Interviewer: How does the starting antibody Fv sit on its target, a phosphoesterase from Bacillota?

Target: MRIVIVSDNHGNQNILKILYHIYSSLYKDNVKFIHLGDSQATNINDLNNFICVKGNNDTLDLPKFQRLTVLDKRIHFSHGDEGLDEIKKDIDQHHPDIYLYGHTHLVKEQIYNNCLILNPGSITLPRDDWHGSYIILTIDKKVTYKVVRINVETILNQYQCFIK

Starting design: VH: EVQLVQSGAEVKKPGSSVKVSCKASGGIFNLYEYSWVRQAPGQGLEWMGVILSLYAYTNYAQKFQGRVTITADESTSTAYMELSSLRSEDTAVYYCARTLIDHTNFDSWGQGTLVTVSS VL: NFMLTQPHSVSESPGKTVTISCTRSSGSPISFHVQWYQQRPGSAPTTVIYEDDKRPSGVPDRFSGSIDSSSNSASLTISGLKTEDEADYYCQSYDFLLNIFVFGGGTKLTVL

Co-folded model of the target and the binder:
Amino acid sequence: MRIVIVSDNHGNQNILKILYHIYSSLYKDNVKFIHLGDSQATNINDLNNFICVKGNNDTLDLPKFQRLTVLDKRIHFSHGDEGLDEIKKDIDQHHPDIYLYGHTHLVKEQIYNNCLILNPGSITLPRDDWHGSYIILTIDKKVTYKVVRINVETILNQYQCFIK
Amino acid sequence: EVQLVQSGAEVKKPGSSVKVSCKASGGIFNLYEYSWVRQAPGQGLEWMGVILSLYAYTNYAQKFQGRVTITADESTSTAYMELSSLRSEDTAVYYCARTLIDHTNFDSWGQGTLVTVSS
Amino acid sequence: NFMLTQPHSVSESPGKTVTISCTRSSGSPISFHVQWYQQRPGSAPTTVIYEDDKRPSGVPDRFSGSIDSSSNSASLTISGLKTEDEADYYCQSYDFLLNIFVFGGGTKLTVL
């Protein structure tokens, strides 16, 4: 099972449609899509096919916290604008295998109390002076992931057909 | 399943440039990253850089930054590596190798292209 | 970024077992995954192990891989050693923060 994890696109909803088209074509029904908040979407249809949480800049009525189980792995996720201490508190109480958060616009990996904590960075507004990013999480016998860097301006110009 | 077929051997003078091609068959070209890896005579494998054709995203090893350019042409399913300001120490076999966008292993290798830099 | 260290050479007799080590200089335990490539003289590398312990189709089951992420080490083990296994072997890993591929220095396997 693959999970495409995106965060902090800050109004660029077309990149979400492009990612959905690419990975749903590649993996068919063997893929899930998670958005960690701050889409700034005003129309819920722009978030179709994504399991979303609410970021601090979102106006749509989205849940602040979600959970997902894939095979035997428990995944918790939130935007992370309430701070790392709240994330660690949830991990200490509920013991998820994986916790996903955004907000900081920085790619990060951390292990805390046997939980893998991942941040995909911002797909449009990275703070590490590089390109935008997202994560492909693979859940099989093992959990693996890859950070994918993109030039969003190039992609939007090349793949306008997926927006329709 | 997949073949990566590279252009033929080249002999170059110091200070010139070389452009090596890598034509892919099998799979969806845009769903792979194409790396270039060189091997000097009697030496190990040295990663030079990568292109993800889907986004035209490139990343280069620091050693080659400013001298290497990696490009891709989806319409011909071909990746290219151009190395400029050639030196004698650039004499090597240059391989292309590919990785699925969600993996970190090279699942296919080209046959290699010998580039000889001599006066 | 990190480096991968391999022994320069190993040797063993036919029918015996050999283990080739690969040690990472630094990094997070969760991000350490290793591939192994075999390269015969004059040929391109071919994969013998990927994702730590998986074999591609056509690779004999006498090739096995293991990883100890807490000690930054991985191993390629070849049992029932054959003369055709004489080759150079490279480990490879990935730095996901820098988006770079890293090769070990290679190990020459001699089958006596």
């Amino acid at each position: 099972m693959r999970i495409v994890i995106v965060s902090d696109n800050h109004g660029n909803q077309n990149i979400l449609k492009i990612l959905y088209h690419i990975y749903s074509s590649l993996y068919k029904d063997n893929v899930k899509f998670i958005h960690l908040g701050d889409s700034q979407a005003t129309n819920i249809n722009d978030l179709n096919n994504f399991i979303c949480v609410k970021g601090n800049n979102d106006t749509l009525d989205l849940p602040k916290f979600q959970r997902l189980t894939v095979l035997d792995k428990r995944i918790h996720f939130s935007h992370g604008d309430e701070g790392l201490d709240e994330i660690k508190k949830d991990i200490d109480q509920h013991h998820p295998d994986i916790y996903l958060y955004g907000h900081t616009h920085l790619v990060k990996e951390q292990i805390y109390n046997n939980c893998l904590i991942l941040n995909p960075g911002s797909i449009t507004l990275p703070r590490d002076d590089w390109h935008g990013s997202y994560i492909i999480l693979t859940i099989d016998k093992k959990v693996t992931y890859k950070v994918v860097r993109i030039n969003v301006e190039t992609i939007l110009n090349q793949y306008q057909c997926f927006i329709k | 399943e997949v073949q990566l077929v590279q252009s033929g051997a080249e002999v170059k003078k110091p200070g010139s440039s070389v452009k090596v091609s890598c034509k892919a068959s099998g799979g969806i070209f845009n769903l792979y990253e194409y790396s270039w890896v060189r091997q000097a005579p009697g030496q190990g494998l040295e990663w030079m850089g990568v292109i993800l054709s889907l986004y035209a995203y490139t990343n280069y090893a620091q050693k080659f930054q400013g001298r290497v350019t990696i490009t891709a042409d989806e319409s011909t399913s071909t990746a290219y590596m151009e190395l400029s300001s050639l030196r004698s120490e650039d004499t090597a076999v240059y391989y292309c190798a590919r990785t699925l966008i969600d993996h970190t292993n090279f699942d296919s290798w080209g046959q290699g292209t010998l580039v000889t830099v001599s006066s | 970024n990190f480096m991968l260290t391999q022994p320069h050479s190993v040797s063993e007799s036919p029918g015996k077992t050999v283990t080739i080590s690969c040690t990472r200089s630094s990094g997070s335990p969760i991000s350490f995954h290793v591939q192994w490539y075999q390269q015969r003289p004059g040929s391109a590398p071919t994969t013998v192990i990927y994702e730590d312990d998986k074999r591609p189709s056509g690779v004999p089951d006498r090739f096995s891989g293991s990883i100890d992420s807490s000690s930054n080490s991985a191993s390629l083990t070849i049992s029932g050693l054959k003369t055709e296994d004489e080759a150079d072997y490279y480990c490879q890993s990935y730095d996901f923060l820098l988006n770079i591929f890293v090769f070990g220095g290679g190990t020459k396997l001699t089958v006596l």

Designer: VH meets the target's helices around Ile22 and Tyr23, while VL lies over strands near Glu109. Both reach the strand carrying target Lys146. All structures and binding outcomes here are computed, not measured. Numbering is sequential along each chain, and residues without a VH or VL label are the target's.

Interviewer: What does VH Tyr57 to Arg do?

Designer: The tyrosine rests against His131 and Arg149. The variant ranks far lower than the start and has no reliable pose. Placing a positive charge beside Arg149 probably causes repulsion.

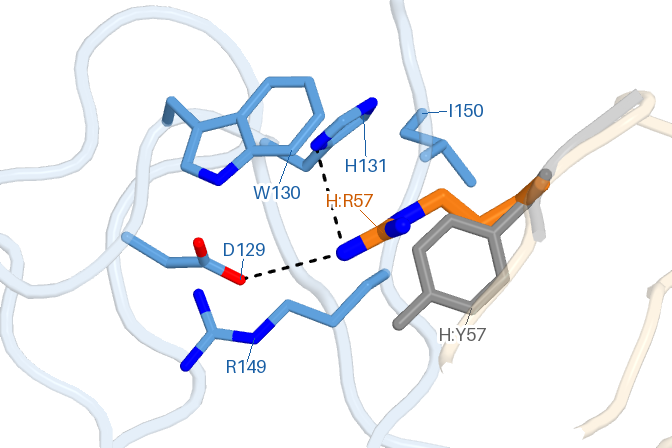
VH Tyr57 (gray) to Arg (orange), with target Trp130, His131 and Arg149 in blue. Here and below, any dashes link polar atoms that lie close in one sampled model; the text counts only contacts that most of the models share.

Interviewer: And VH Glu33 to Arg?

Designer: The glutamate forms a salt bridge with Lys146. The swap is predicted to destabilize the complex severely. The pose is uncertain, but reversing the charge likely turns attraction into repulsion.

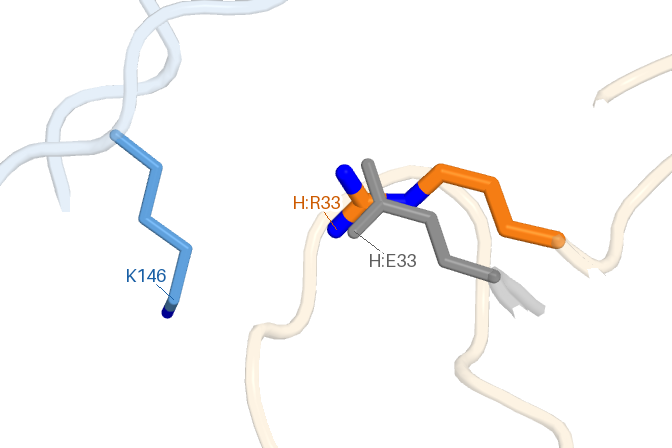
VH Glu33 to Arg, beside target Lys146.

Interviewer: What about VL Ser31 to Tyr?

Designer: The serine only grazes Glu109 and Tyr145. Tyrosine comes out far ahead in the prediction, making this variant the parent for further swaps. Its ring lies against Ile111, Leu116, Val143 and Tyr145, apparently covering a hydrophobic patch that serine cannot. VL Tyr94 and VL Phe96 also gain contacts, while VL Ile30 leaves Leu116.

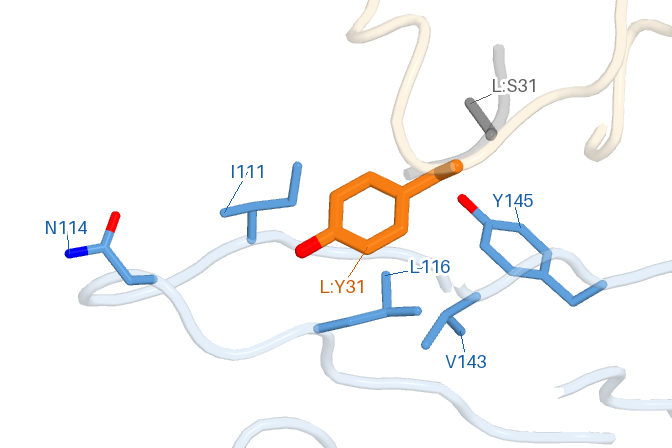
VL Ser31 to Tyr near target Ile111, Leu116, Val143 and Tyr145, with the old binder overlaid on the new pose.

Interviewer: How does VL Pro29 to Glu fare with VL Asn99 to Tyr?

Designer: The proline has no lasting contact, while the asparagine touches Trp130 and hydrogen-bonds to the Val147 backbone. The pair is far inferior to the parent by the score, with no trustworthy pose. A bulky ring may not fit where asparagine does, but either swap could be responsible.

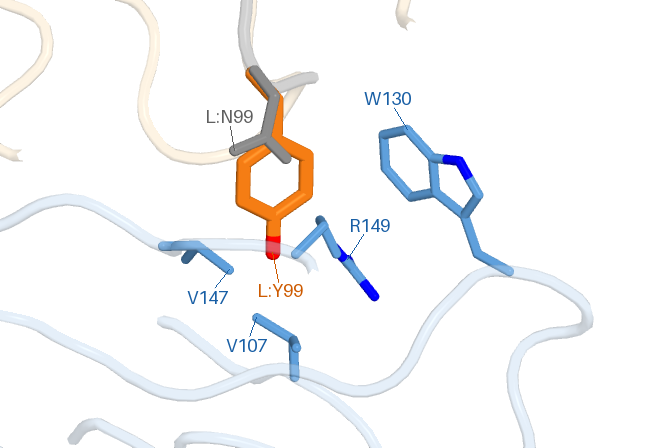
VL Asn99 to Tyr near target Trp130 and Val147, with the variant overlaid on the parent's pose.

Interviewer: And VH Asp102 to Pro?

Designer: The aspartate makes a salt bridge with Arg2, hydrogen-bonds to Tyr27 and touches Ile136. Proline ranks much lower. Its placement is unresolved, but it cannot supply those polar interactions and may distort the loop.

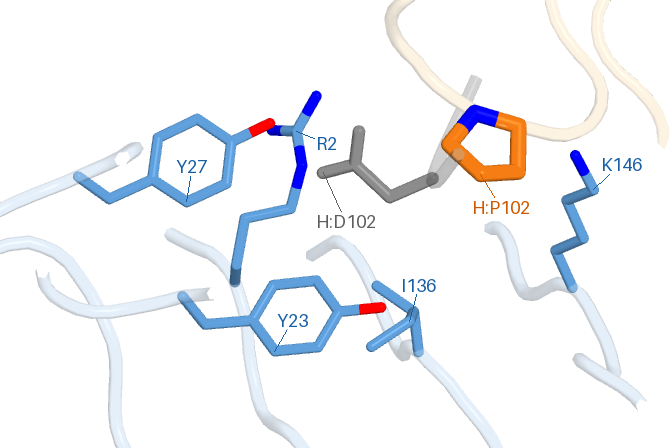
VH Asp102 to Pro near target Arg2, Tyr27 and Ile136, with the variant overlaid on the parent's pose.

Interviewer: What happens with VH Ile101 to Trp?

Designer: The isoleucine sits against Tyr23 and Val148, its backbone hydrogen-bonded to Lys146. The variant comes out far behind in the prediction. Tryptophan keeps the backbone bond, hydrogen-bonds to Tyr23 and reaches Leu26, yet loses Val148. Fit seems to matter more here than added contacts.

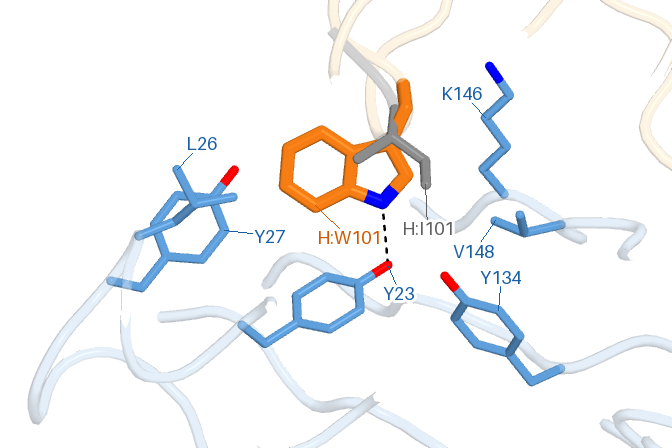
VH Ile101 to Trp, among target Tyr23, Leu26, Lys146 and Val148.

Interviewer: What about VH Leu52 to Val with VL Tyr94 to Gln?

Designer: The leucine just brushes Val148, and the tyrosine lies against Lys146. Together the swaps are predicted to destabilize the complex greatly. Valine makes no consistent contact, and glutamine hardly reaches Lys146. Lost packing at either site could explain it.

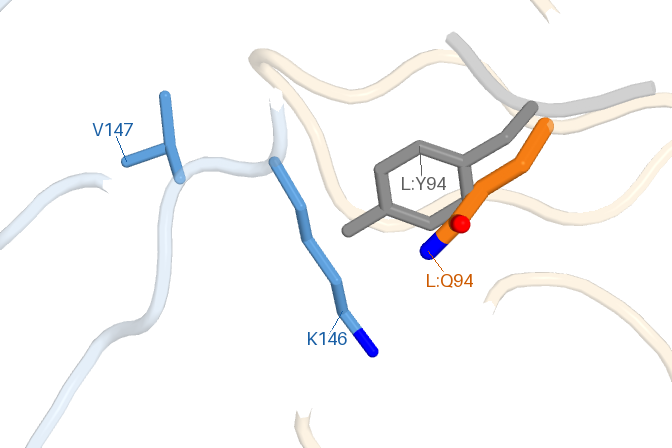
VL Tyr94 to Gln in the double swap, beside target Lys146 and Val147.

Interviewer: And VL Ile30 to Tyr?

Designer: In the parent, this isoleucine has no regular contact with the target. The variant ranks about level, so the parent stays. The new ring reaches Ile111 and Leu116, but VL Tyr31 loses both, suggesting that the neighbors merely trade the same patch.

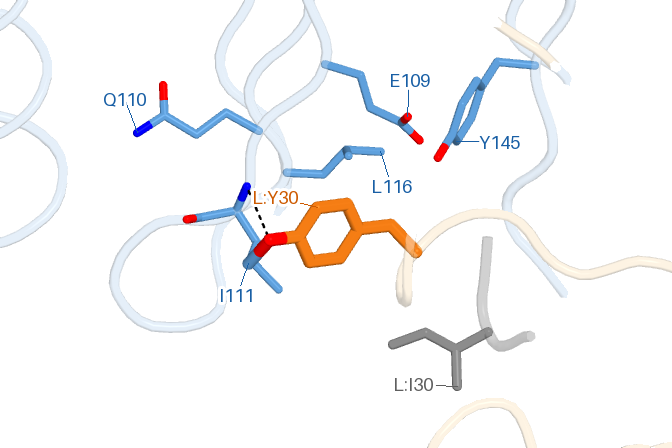
VL Ile30 to Tyr near target Ile111 and Leu116, with the old binder overlaid on the new pose.

Interviewer: What does VL Tyr94 to Gln do alone?

Designer: It removes the ring lying against Lys146, and the variant is far inferior by the score. Glutamine only skims the lysine, and VL Asn99 loses its bond to Val147. The ring probably supports the surrounding interface. This swap could account for the earlier pair's drop, leaving the effect of VH Leu52 to Val unknown.

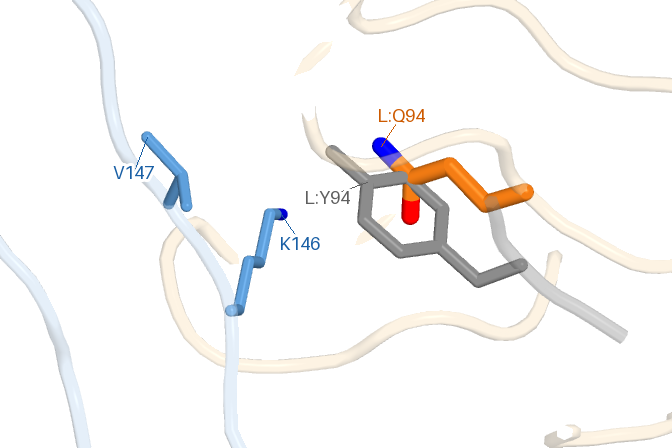
VL Tyr94 to Gln alone, beside target Lys146 and Val147.

Interviewer: How about VL Tyr31 to Leu?

Designer: The tyrosine covers Ile111, Leu116, Val143 and Tyr145. Leucine comes out about even in the prediction, and the parent keeps tyrosine. Leucine touches Glu109 and Ile111, so a sizable hydrophobic side chain may suffice without being aromatic.

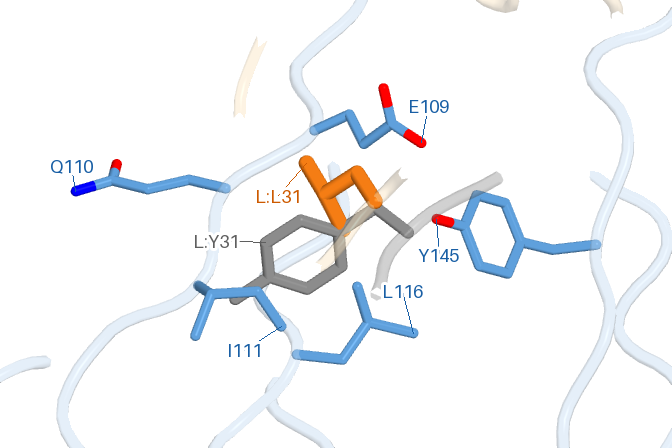
VL Tyr31 to Leu near target Glu109, Ile111 and Leu116, with the old binder overlaid on the new pose.

Interviewer: And on the other chain, VH Leu31 to Val?

Designer: That leucine leans on target Leu26, in a helix. The variant ranks far lower. Valine still touches Leu26, so the contacts do not explain the drop.

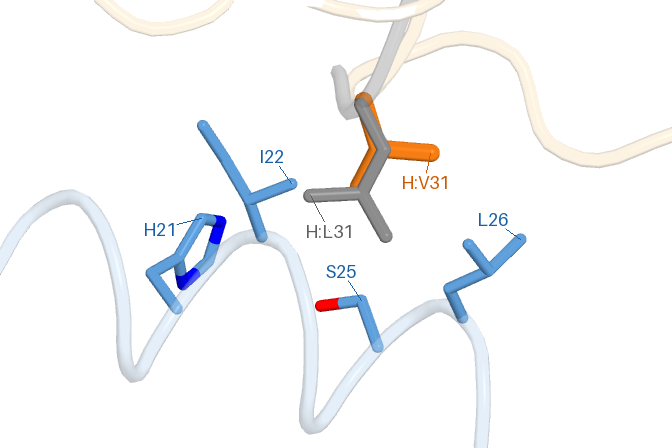
VH Leu31 to Val near target Ile22 and Leu26, with the old binder overlaid on the new pose.

Interviewer: What about VH Ile101 to Val with VL Phe96 to Leu?

Designer: The isoleucine meets Tyr23 and Val148, while the phenylalanine spans a broad surface including Val107, Ile135, Tyr145 and Val147. The pair is predicted to destabilize the complex strongly, and no dependable pose emerges. Both side chains shrink, plausibly leaving gaps, though their effects cannot be separated.

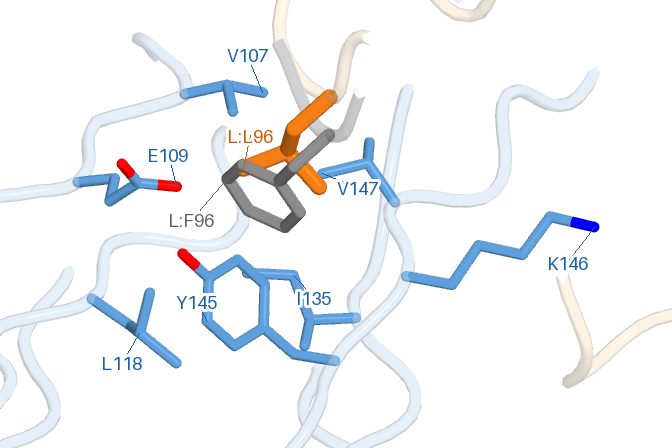
VL Phe96 to Leu, among target Val107, Ile135, Tyr145 and Val147.

Interviewer: And VH Ile101 to Met with VL Ile30 to Arg?

Designer: The VH isoleucine touches Tyr23 and Val148, whereas the VL one has no steady partner. This variant comes out behind in the prediction. Arginine gains a salt bridge with Glu109, and methionine keeps Tyr23 but loses Val148. That loss echoes the tryptophan variant, although neither swap is isolated here.

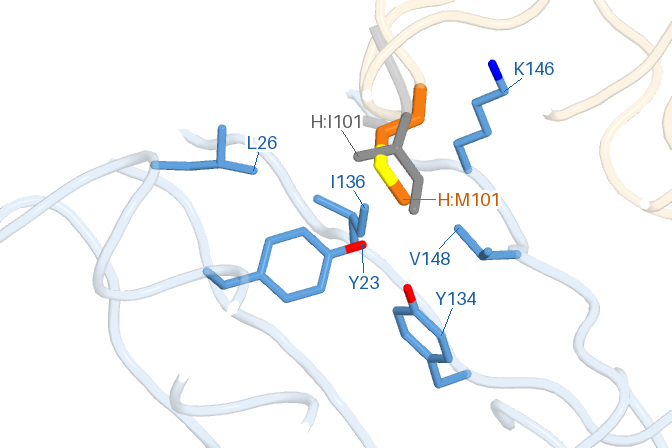
VH Ile101 to Met, among target Tyr23, Lys146 and Val148.

Interviewer: What does VL Phe32 to Gln do?

Designer: The phenylalanine makes no persistent target contact. The variant is superior by the score and becomes the parent. Glutamine hydrogen-bonds to the Tyr145 backbone, its own backbone bonds to Lys142, and VL Tyr94 gains a bond to the Val147 backbone. An amide likely suits the strand's available backbone groups, which a phenyl ring cannot satisfy.

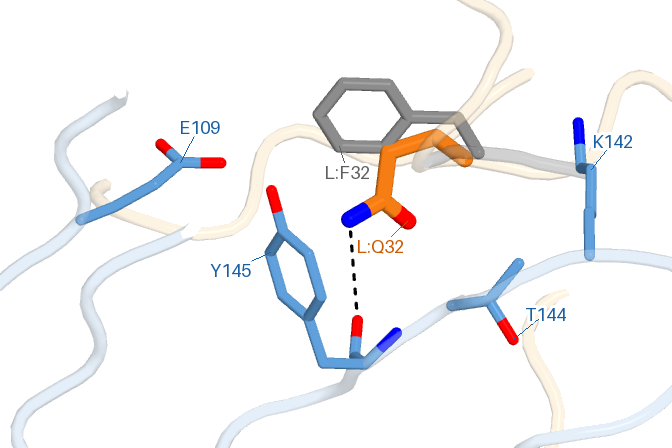
VL Phe32 to Gln, near target Lys142, Thr144 and Tyr145.

Interviewer: How does VL Pro29 to Ile fare with VL Asn99 to Asp?

Designer: In this parent, the proline's backbone bonds to Lys142 and the asparagine touches Val147. The pair ranks higher and is carried forward. Both contacts persist, and VL Asp52 gains packing against Lys142. Aspartate might complement nearby Arg149, but the contacts offer no clear explanation, and neither swap earns the credit alone.

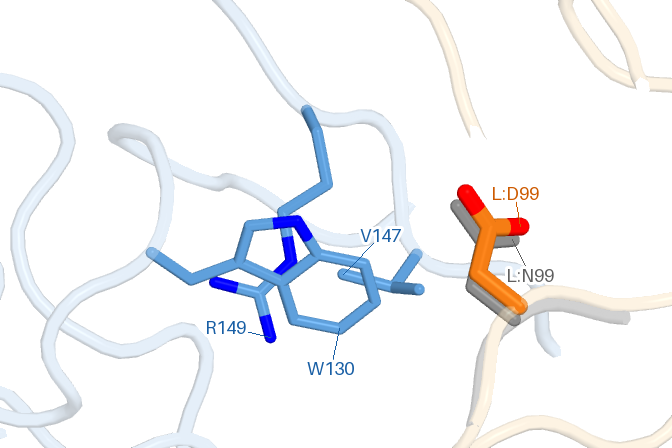
VL Asn99 to Asp, near target Trp130, Val147 and Arg149.

Interviewer: What about VH Ala56 to Leu with VL Phe96 to Trp?

Designer: The alanine touches Thr154 and bonds through its backbone to Asn151, while the phenylalanine spreads across the strands. The variant is inferior by the score. Leucine keeps Thr154 but loses the bond. Tryptophan gains Lys108 but gives up Ile135, Lys146 and Val147. Either larger residue may fit less well.

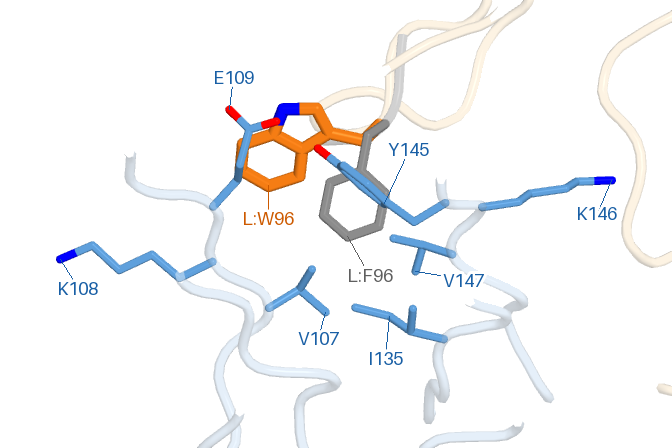
VL Phe96 to Trp, among target Val107, Lys108, Ile135 and Tyr145.

Interviewer: Which design ranks highest overall?

Designer: The one with VL Pro29 to Ile, VL Ser31 to Tyr, VL Phe32 to Gln and VL Asn99 to Asp, leaving VH unchanged. It ranks far higher than the start, and its interface is predicted with confidence.

Final design: VH: EVQLVQSGAEVKKPGSSVKVSCKASGGIFNLYEYSWVRQAPGQGLEWMGVILSLYAYTNYAQKFQGRVTITADESTSTAYMELSSLRSEDTAVYYCARTLIDHTNFDSWGQGTLVTVSS VL: NFMLTQPHSVSESPGKTVTISCTRSSGSIIYQHVQWYQQRPGSAPTTVIYEDDKRPSGVPDRFSGSIDSSSNSASLTISGLKTEDEADYYCQSYDFLLDIFVFGGGTKLTVL

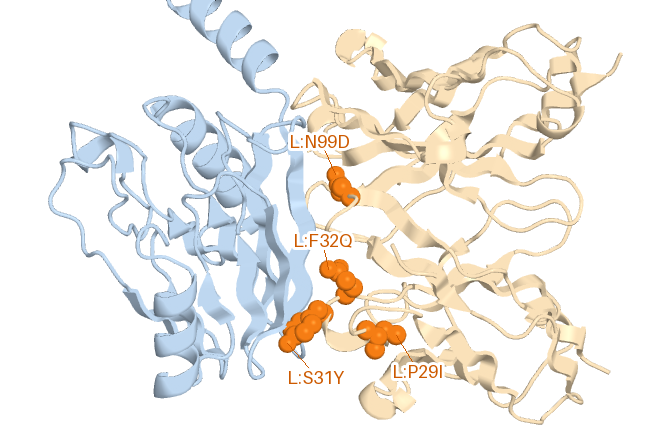
The whole final complex, with the target pale blue, the binder pale orange and side chains that differ from the start as orange spheres.

Interviewer: What does this target want from a binder?

Designer: The predictions favor an interface built around Lys146 and its strand, with an acid at VH 33, tyrosine at VL 94 and a hydrogen-bonding amide at VL 32. They also favor aspartate at VH 102, facing Arg2, and tyrosine at VH 57.

Hydrophobic sites favor particular shapes: isoleucine at VH 101, leucine over valine at VH 31, and tyrosine or leucine at VL 31, beside Ile111. Phenylalanine at VL 96, isoleucine at VL 29 and aspartate at VL 99 are favored too, though only through paired swaps.

The predictions argue against arginine facing Lys146 or Arg149, proline at VH 102 and a bulky ring at VH 101. They show no gain from a second ring competing for a patch that is already covered.